# Reshaping a nanobody against an acidic helical surface

The target, a winged helix-turn-helix transcriptional regulator from Halobacteria: MVSEDVRKLVGRKRTLEILELLSEQGTLNYSEIEDTINSSSETISTALKLLVSHGLVQRIEQSSRNVQYESTESGKRFLDTLEEIERILSD

The starting nanobody: QVQLVESGGGLVQAEGSLRLSCLVSGDARLRLVMGWYRQAPGKQREFVARIARYLGIKYADSVRGRFTISKDNSKKTLYLQMGSLQPEDTAVYYCRLFWRGEYWGQGTQVTVSS

Computed backbone of the complex, before any changes:
């Protein structure tokens, strides 16, 4: 059975876009993510919280004014697995 | 292990066309995000184009409308179709895979004569 958490992760375009962006760019702060993702700040913030809560993205607070995000090993594996699923559906 | 092998570079006259290829070997799966970068003599490596499943396709402003990125999953190959080439496009072109580290090809030289 597919959990509600899995449905939220794969069913929200912004979570996948953010995860993919971090895979491409490495470590980014919130403003850099917001500048790239064409969505409201609330939607981006909600997606980031979801990704961090599931360990797919790591929030790194280097100082009170320097918070950054990057994909984790699990986040990279999540995207790899999604690519495999997409290939199966295209066969 | 993953290997990237570029081909298709060469000498071409201004306004000409070339198609670059990047064959992905080793781990057979083509990854979600792949791209092309280039480096002219004395300059830093710069972004050219990227293709991604969710983020889509992005081009550097300098090549938009002239270059087309694509991939063929069955052949495990990334392409860059370059049209309306100018001398400023002269560079070594690199294929890049965005997956768990730095995966770059060896590069292929493109030289555009005026």
């Amino acid at each position: 059975m597919v959990s509600e958490d899995v449905r939220k992760l794969v069913g929200r375009k912004r979570t996948l876009e953010i995860l993919e962006l971090l895979s491409e760019q490495g470590t980014l702060n919130y403003s850099e993510i917001e500048d790239t993702i064409n969505s409201s700040s609330e939607t981006i913030s909600t997606a980031l919280k979801l990704l961090v809560s599931h360990g797919l993205v790591q929030r790194i607070e280097q100082s009170s004014r320097n918070v950054q995000y990057e994909s984790t090993e699990s986040g990279k594996r999540f995207l790899d697995t999604l690519e495999e699923i997409e290939r199966i559906l295209s066969d | 292990q993953v290997q990237l092998v570029e081909s298709g570079g060469g000498l071409v006259q201004a306004e000409g066309s070339l198609r670059l290829s990047c064959l992905v070997s080793g781990d057979a799966r083509l990854r979600l995000v792949m791209g092309w970068y280039r480096q002219a003599p004395g300059k830093q490596r710069e972004f050219v184009a990227r293709i991604a499943r969710y983020l889509g396709i992005k081009y550097a402003d300098s090549v938009r409308g002239r270059f087309t990125i694509s991939k063929d999953n069955s052949k495990k190959t990334l392409y860059l179709q370059m049209g309306s080439l100018q001398p400023e496009d002269t560079a070594v072109y690199y294929c890049r895979l965005f997956w768990r580290g730095e995966y770059w090809g060896q590069g292929t030289q493109v030289t555009v004569s005026s």

The site was largely helical and acidic. Target Glu17, Glu20 and Glu24 lay beside Leu16 and Leu21, while a second stretch offered Leu79, Asp80, Glu83, Glu84, Glu86 and Arg87. The nanobody met the first patch mainly with CDR2, and the second mainly with CDR1 and CDR3.

All structures and effects on binding here came from a prediction model, with no laboratory test. Each round modified the running best, so mutated residues always belong to the binder. Numbering is sequential along each chain, rather than by an antibody scheme.

## Round 1: Leu32 to Asn, Ala52 to Ile, Tyr54 to Phe

These mutations likely made a poorer binder than the starting design. Leu32 had rested on target Leu79 and Glu83, Ala52 on Glu20, and Tyr54 on Leu16, Glu17 and Glu20. The model could not place the variant reliably, leaving the cause open.

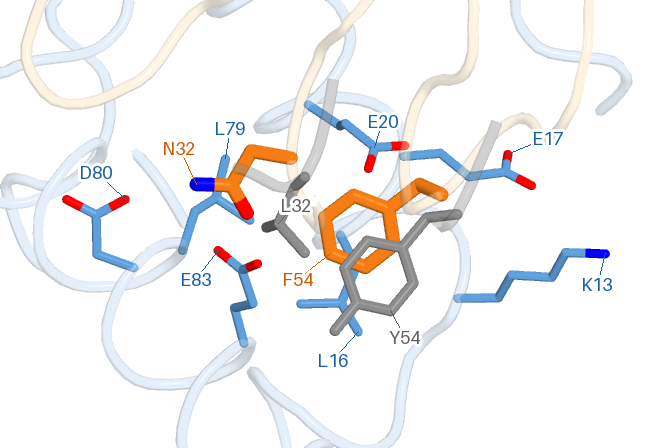
Tyr54 to Phe and Leu32 to Asn, overlaid on the earlier pose near target Glu20 and Leu79, with old side chains gray, new ones orange and target residues blue. Only one of the repeated predictions is pictured each time, with dashes for its possible hydrogen bonds; a bond that most other predictions lack is treated as absent in the text.

## Round 2: Leu55 to Ala, Arg100 to Glu

This variant was predicted to be affinity-lowering, and its pose was uncertain. Alanine shortened a side chain that had covered target Glu17, Glu20 and Leu21. Glutamate reversed a charge that had paired with target Glu73 and Asp80. Either could have hurt.

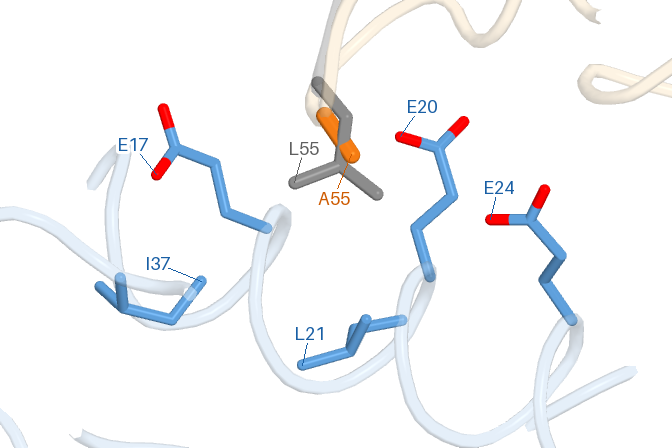
Leu55 to Ala beside target Glu17, Glu20 and Leu21.

## Round 3: Leu55 to His, Phe98 to Leu

By the model's reckoning, this was a weaker binder than the running best. No dependable pose emerged. Polar histidine may have suited target Leu21 poorly, though Phe98's contact with target Glu24 was also at stake.

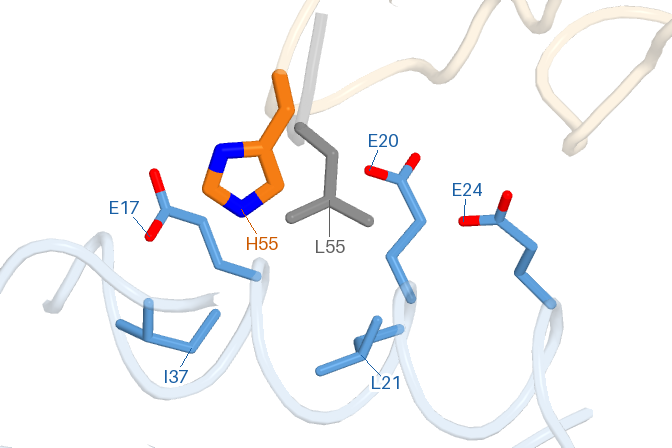
Leu55 to His, overlaid on the earlier pose near target Glu20 and Leu21.

## Round 4: Leu30 to Ile, Arg53 to Asn, Phe98 to Arg

Together these weakened predicted affinity and left the docking unresolved. Leu30 had only grazed target Glu83, whereas Arg53 had lain against Glu86. Arginine at 98 might have paired with target Glu24, but any benefit went unseen.

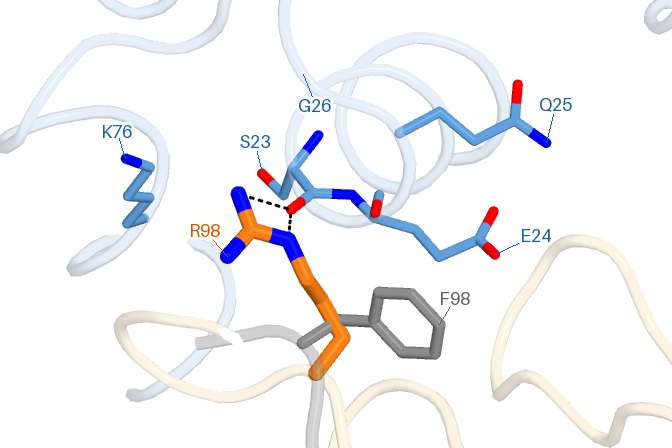
Phe98 to Arg near target Ser23 and Glu24.

## Round 5: Leu30 to Phe, Val33 to Ile

In the model, this variant seemed to bind about as strongly as the running best. Phe30 still only brushed target Glu83, and Ile33 touched Glu20 and Glu24 as valine had. Binder Arg29 lost its salt bridge to target Glu84. The starting design stayed.

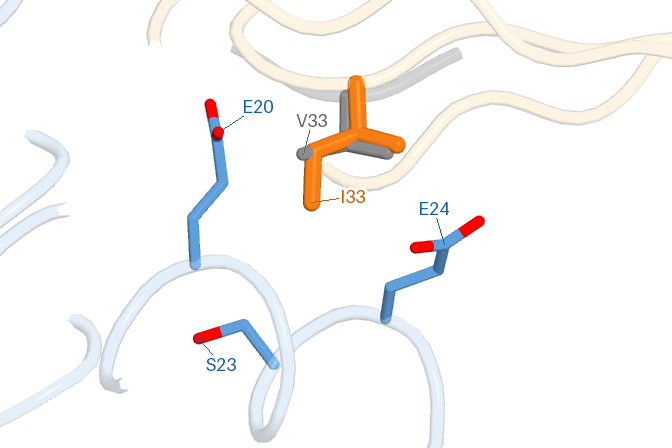
Val33 to Ile beside target Glu20 and Glu24.

## Round 6: Leu55 to Asn, Phe98 to Lys, Arg100 to Asn

This trio likely gave a poorer binder, one the model could not seat with confidence. It replaced the hydrophobic side chains against target Leu21 and Glu24, and removed the charge behind Arg100's salt bridges.

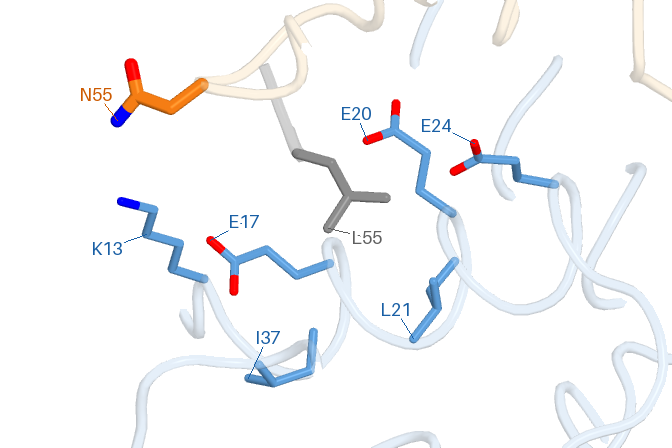
Leu55 to Asn, overlaid on the earlier pose near target Glu17, Glu20 and Leu21.

## Round 7: Arg29 to Ser, Arg31 to Glu, Tyr54 to Gly

The prediction marked this variant as affinity-lowering, with no settled pose. Glycine removed the ring lying on target Leu16, and Glu31 brought negative charge near target Glu83. Either might have mattered, as might losing Arg29's bridge to target Glu84.

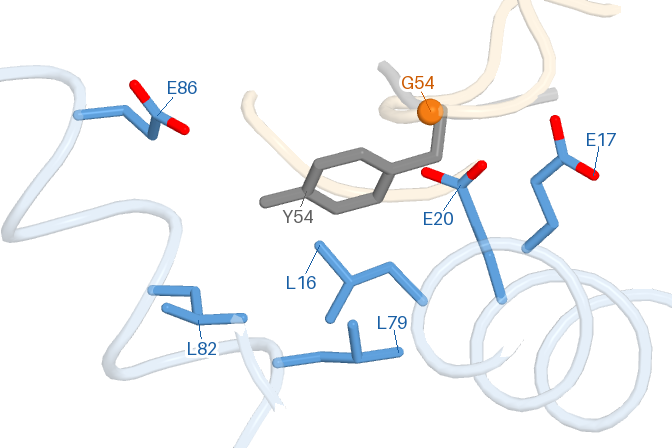
Tyr54 to Gly, overlaid on the earlier pose near target Leu16, Glu17 and Glu20.

## Round 8: Arg31 to Gly, Leu32 to Tyr

By the model's reckoning, this was a far stronger binder, and it became the running best. Tyr32 kept leucine's contacts with target Leu79 and Glu83 and extended to Glu20 and Asp80, spanning both patches. Gly31 made only glancing contact but may have let the loop adjust.

Binder Tyr54 now reached target Leu79, and Trp99 reached Glu83 and Glu84. Meanwhile, Arg29's salt bridge to target Glu84 vanished, as did the polar bonds from Trp99 and Arg100 to target Asp80. Broader packing apparently outweighed those losses.

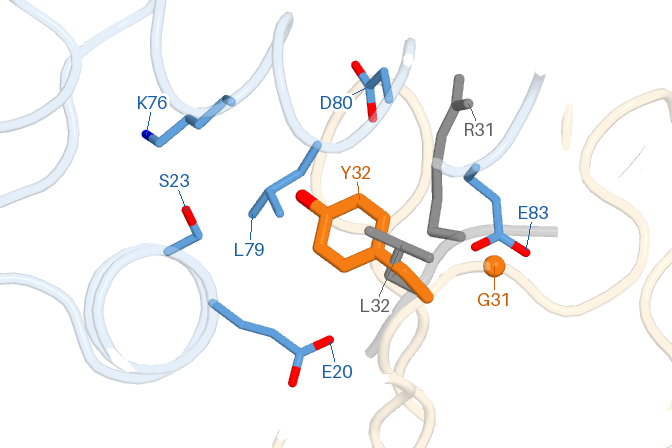
Leu32 to Tyr and Arg31 to Gly near target Glu20, Leu79, Asp80 and Glu83.

## Round 9: Arg29 to Ser, Trp99 to Tyr, Glu102 to Asp

These improved predicted affinity and were carried forward. Arg29 had come to sit near target Arg87, and serine replaced that like-charge pairing with a hydrogen bond. Tyr99 gave up tryptophan's contact with target Arg87 but kept Asp80, Glu83 and Glu84, hydrogen-bonding to the last. Position 102 made no lasting contact before or after, and binder Tyr32 slipped off target Glu83.

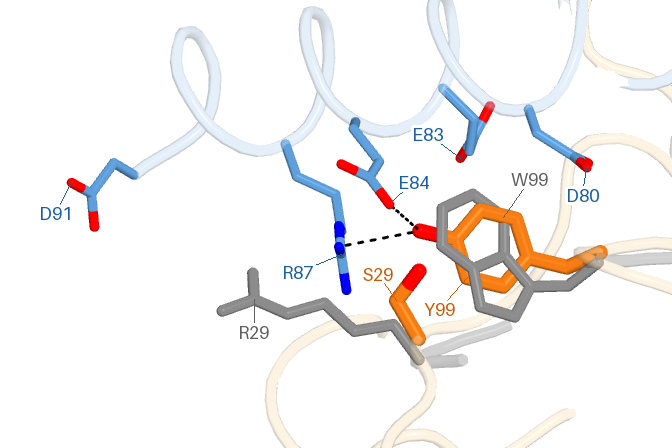
Trp99 to Tyr and Arg29 to Ser near target Asp80, Glu84 and Arg87.

## Round 10: Ala52 to Thr, Leu55 to His, Tyr99 to Arg

This variant seemed, computationally, to bind far less strongly than the running best. Its placement was unreliable. It enlarged a small residue near target Glu20, disturbed Leu55 again, and removed the ring against target Asp80, Glu83 and Glu84.

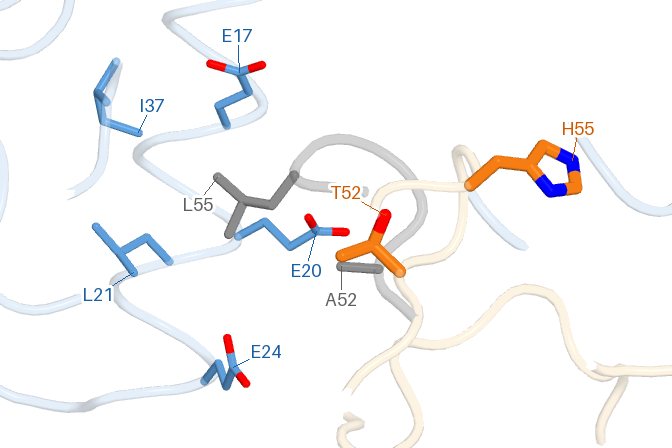
Leu55 to His and Ala52 to Thr, overlaid on the earlier pose near target Glu20 and Leu21.

## Round 11: Met34 to Val, Phe98 to Ile, Arg100 to Gly

These likely made a better binder, which became the running best. Ile98 preserved the contact with target Glu24, and position 34 stayed off the interface. Gly100 kept the backbone hydrogen bond to target Asp80 but lost arginine's packing there and its salt bridge to Glu84. Binder Arg96 gained a hydrogen bond to target Glu24's backbone. The contacts did not clearly explain the gain.

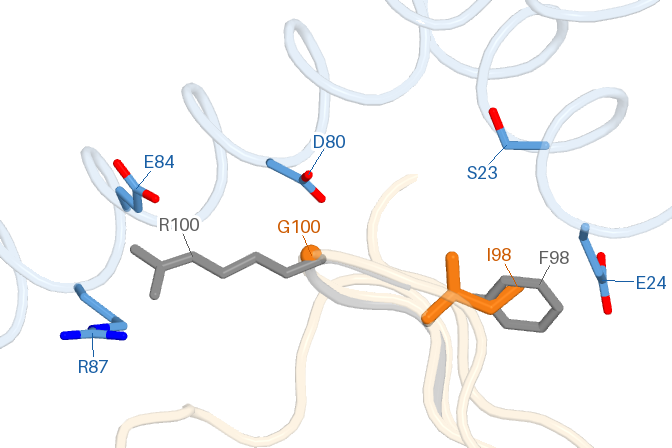
Arg100 to Gly and Phe98 to Ile near target Glu24, Asp80 and Glu84.

## Round 12: Ser29 to Arg, Arg50 to Met, Leu55 to Ile

This combination was computed to be affinity-lowering. Arg29 again faced target Arg87, and Met50 touched target Glu24 without arginine's salt bridge. Ile55 kept leucine's contacts. The charge changes seemed the likelier cause, even though binder Tyr37 and Arg96 formed new polar bonds to target Glu24.

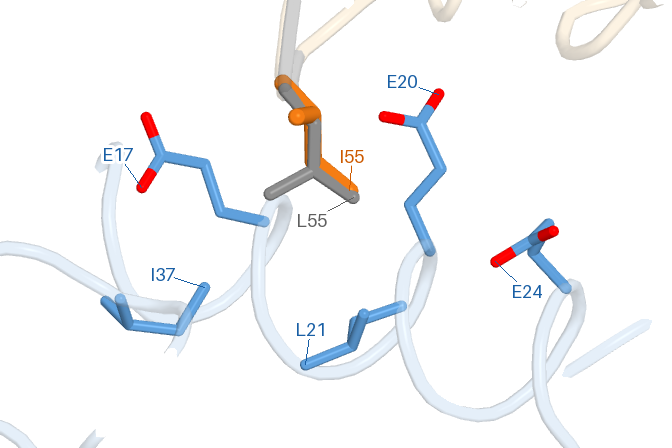
Leu55 to Ile beside target Glu17, Glu20 and Leu21.

## Round 13: Gly31 to Asp, Ala52 to Tyr, Tyr54 to Phe

The model reckoned this a far weaker binder and found no convincing pose. Asp31 may have been repelled by target Glu83, Tyr52 may have crowded Glu20, and Phe54 lacked tyrosine's hydroxyl.

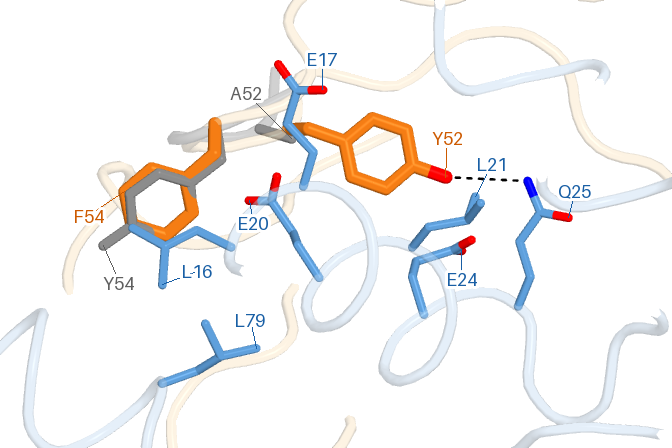
Tyr54 to Phe and Ala52 to Tyr near target Leu16, Glu20 and Glu24.

## Round 14: Arg50 to Pro, Gly100 to Leu

This pair weakened predicted affinity. Leu100 kept the backbone bond to target Asp80 and added packing, but Pro50 lost the salt bridge to target Glu24 and may have strained its strand. Despite some new contacts elsewhere, binder Tyr32 and Val33 left target Glu20, and Arg53 lost a salt bridge to target Glu86.

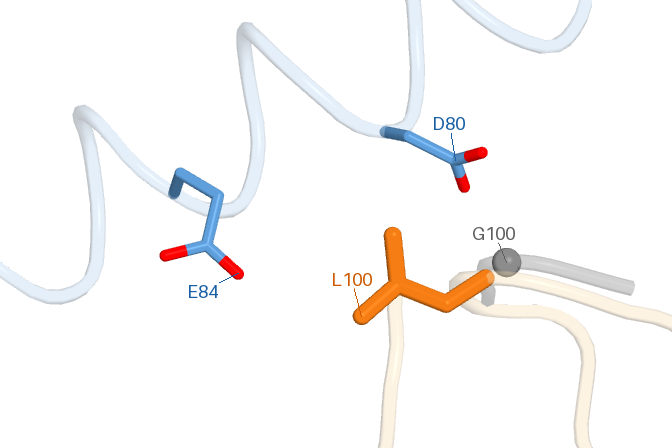
Gly100 to Leu near target Asp80 and Glu84.

## Round 15: Gly31 to Phe, Tyr54 to His, Leu55 to Phe

This variant appeared in the prediction to bind far less strongly, and its position was uncertain. Tyr54 and Leu55 had covered target Leu16 and Leu21 while their backbones bonded to Glu20. Reshaping both may have spoiled that fit, although the bulk of Phe31 could also have contributed.

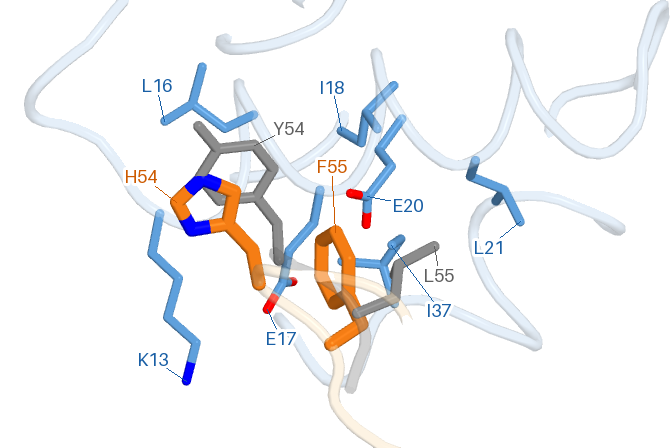
Tyr54 to His and Leu55 to Phe, overlaid on the earlier pose near target Leu16, Glu20 and Leu21.

## Round 16: Gly31 to Tyr, Val33 to Tyr, Arg50 to Asp

These likely made a far poorer binder, with no trustworthy complex. Large rings replaced small residues near target Glu83 and Glu20. At 50, a salt-bridge partner for target Glu24 became an acid that could repel it.

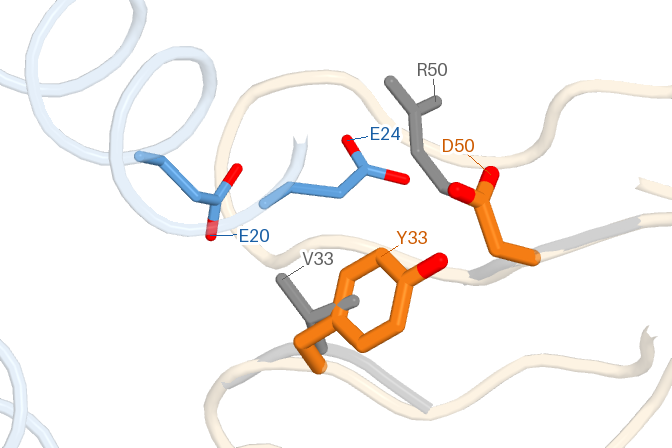
Val33 to Tyr and Arg50 to Asp, overlaid on the earlier pose near target Glu20 and Glu24.

## Round 17: Tyr32 to Leu, Arg53 to Met, Leu55 to Ile

This variant was predicted to be sharply affinity-lowering. Leu32 no longer reached target Glu20 or Asp80. Met53 kept its backbone bond to target Glu20 but lost arginine's salt bridges to Glu83 and Glu86. Ile55 also kept its backbone bond, yet stopped packing against target Glu20.

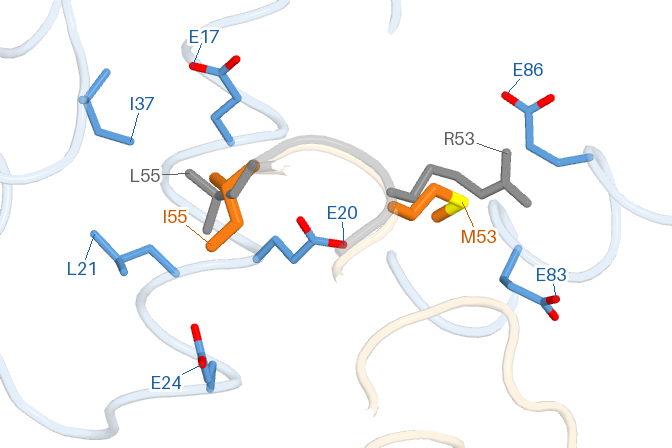
Leu55 to Ile and Arg53 to Met near target Glu20, Leu21, Glu83 and Glu86.

## Round 18: Ser29 to Tyr, Tyr32 to His, Arg50 to Trp

By the model's reckoning, this was a far weaker binder than the running best. His32 fell short of target Glu20 and Asp80, Trp50 lost the salt bridge to Glu24, and binder Tyr99 lost a hydrogen bond to target Arg87. New contacts, including Tyr29 on target Glu83 and Trp50 on Gln25, apparently did not compensate.

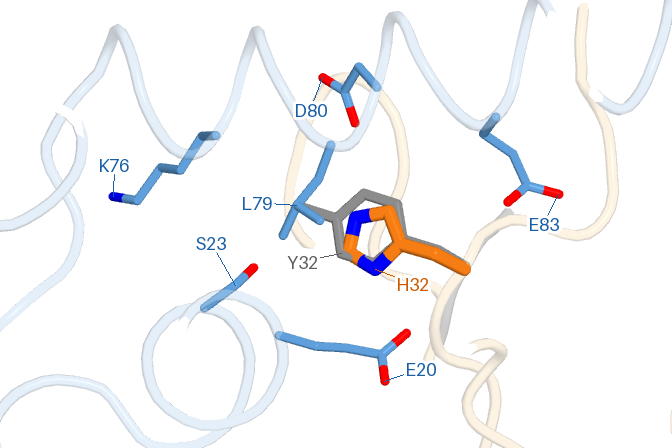
Tyr32 to His near target Glu20, Leu79, Asp80 and Glu83.

## The resulting design

The best design came from round 11 and carried the mutations of rounds 8, 9 and 11. It had a confidently modelled interface and was predicted to bind far better than the start.

Its sequence: QVQLVESGGGLVQAEGSLRLSCLVSGDASLGYVVGWYRQAPGKQREFVARIARYLGIKYADSVRGRFTISKDNSKKTLYLQMGSLQPEDTAVYYCRLIYGGDYWGQGTQVTVSS

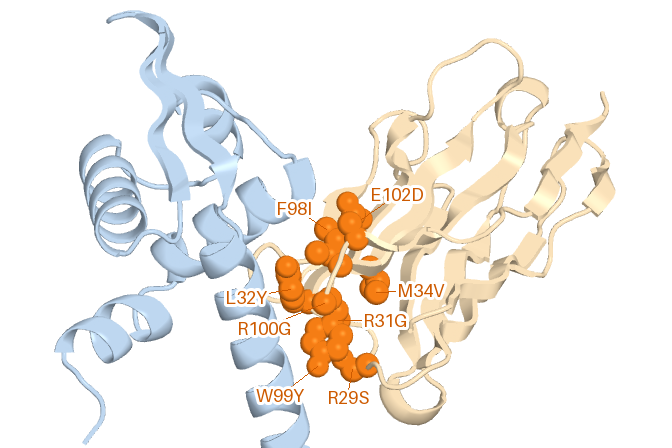
The final complex, with the target pale blue, the binder pale orange and side chains that differ from the start as orange spheres.

## What this target wants from a binder

Because mutations always came in groups, these preferences remain inferences. The predictions favored tyrosine at binder position 32, long enough to link target Glu20 with Leu79 and Asp80. They also favored keeping Tyr54 and Leu55 over the target's leucines, with binder backbone 53 to 55 hydrogen-bonded to target Glu20.

Positive charge was favored selectively: binder Arg50 against target Glu24, and Arg53 against target Glu83 and Glu86. Near target Arg87, the small, neutral Ser29 fared better, while glycine sufficed at binder position 100, whose backbone held target Asp80. Binder Tyr99 supplied a ring against target Asp80, Glu83 and Glu84 and a hydrogen bond to Arg87. Compact hydrophobic side chains at binder positions 33 and 98 suited target Glu24.

The predictions argued against bulk at binder positions 31 and 52, acids at 31, 50 and 100, and arginine facing target Arg87. Even on this acidic surface, they favored close packing and a few well-placed arginines over keeping every salt bridge.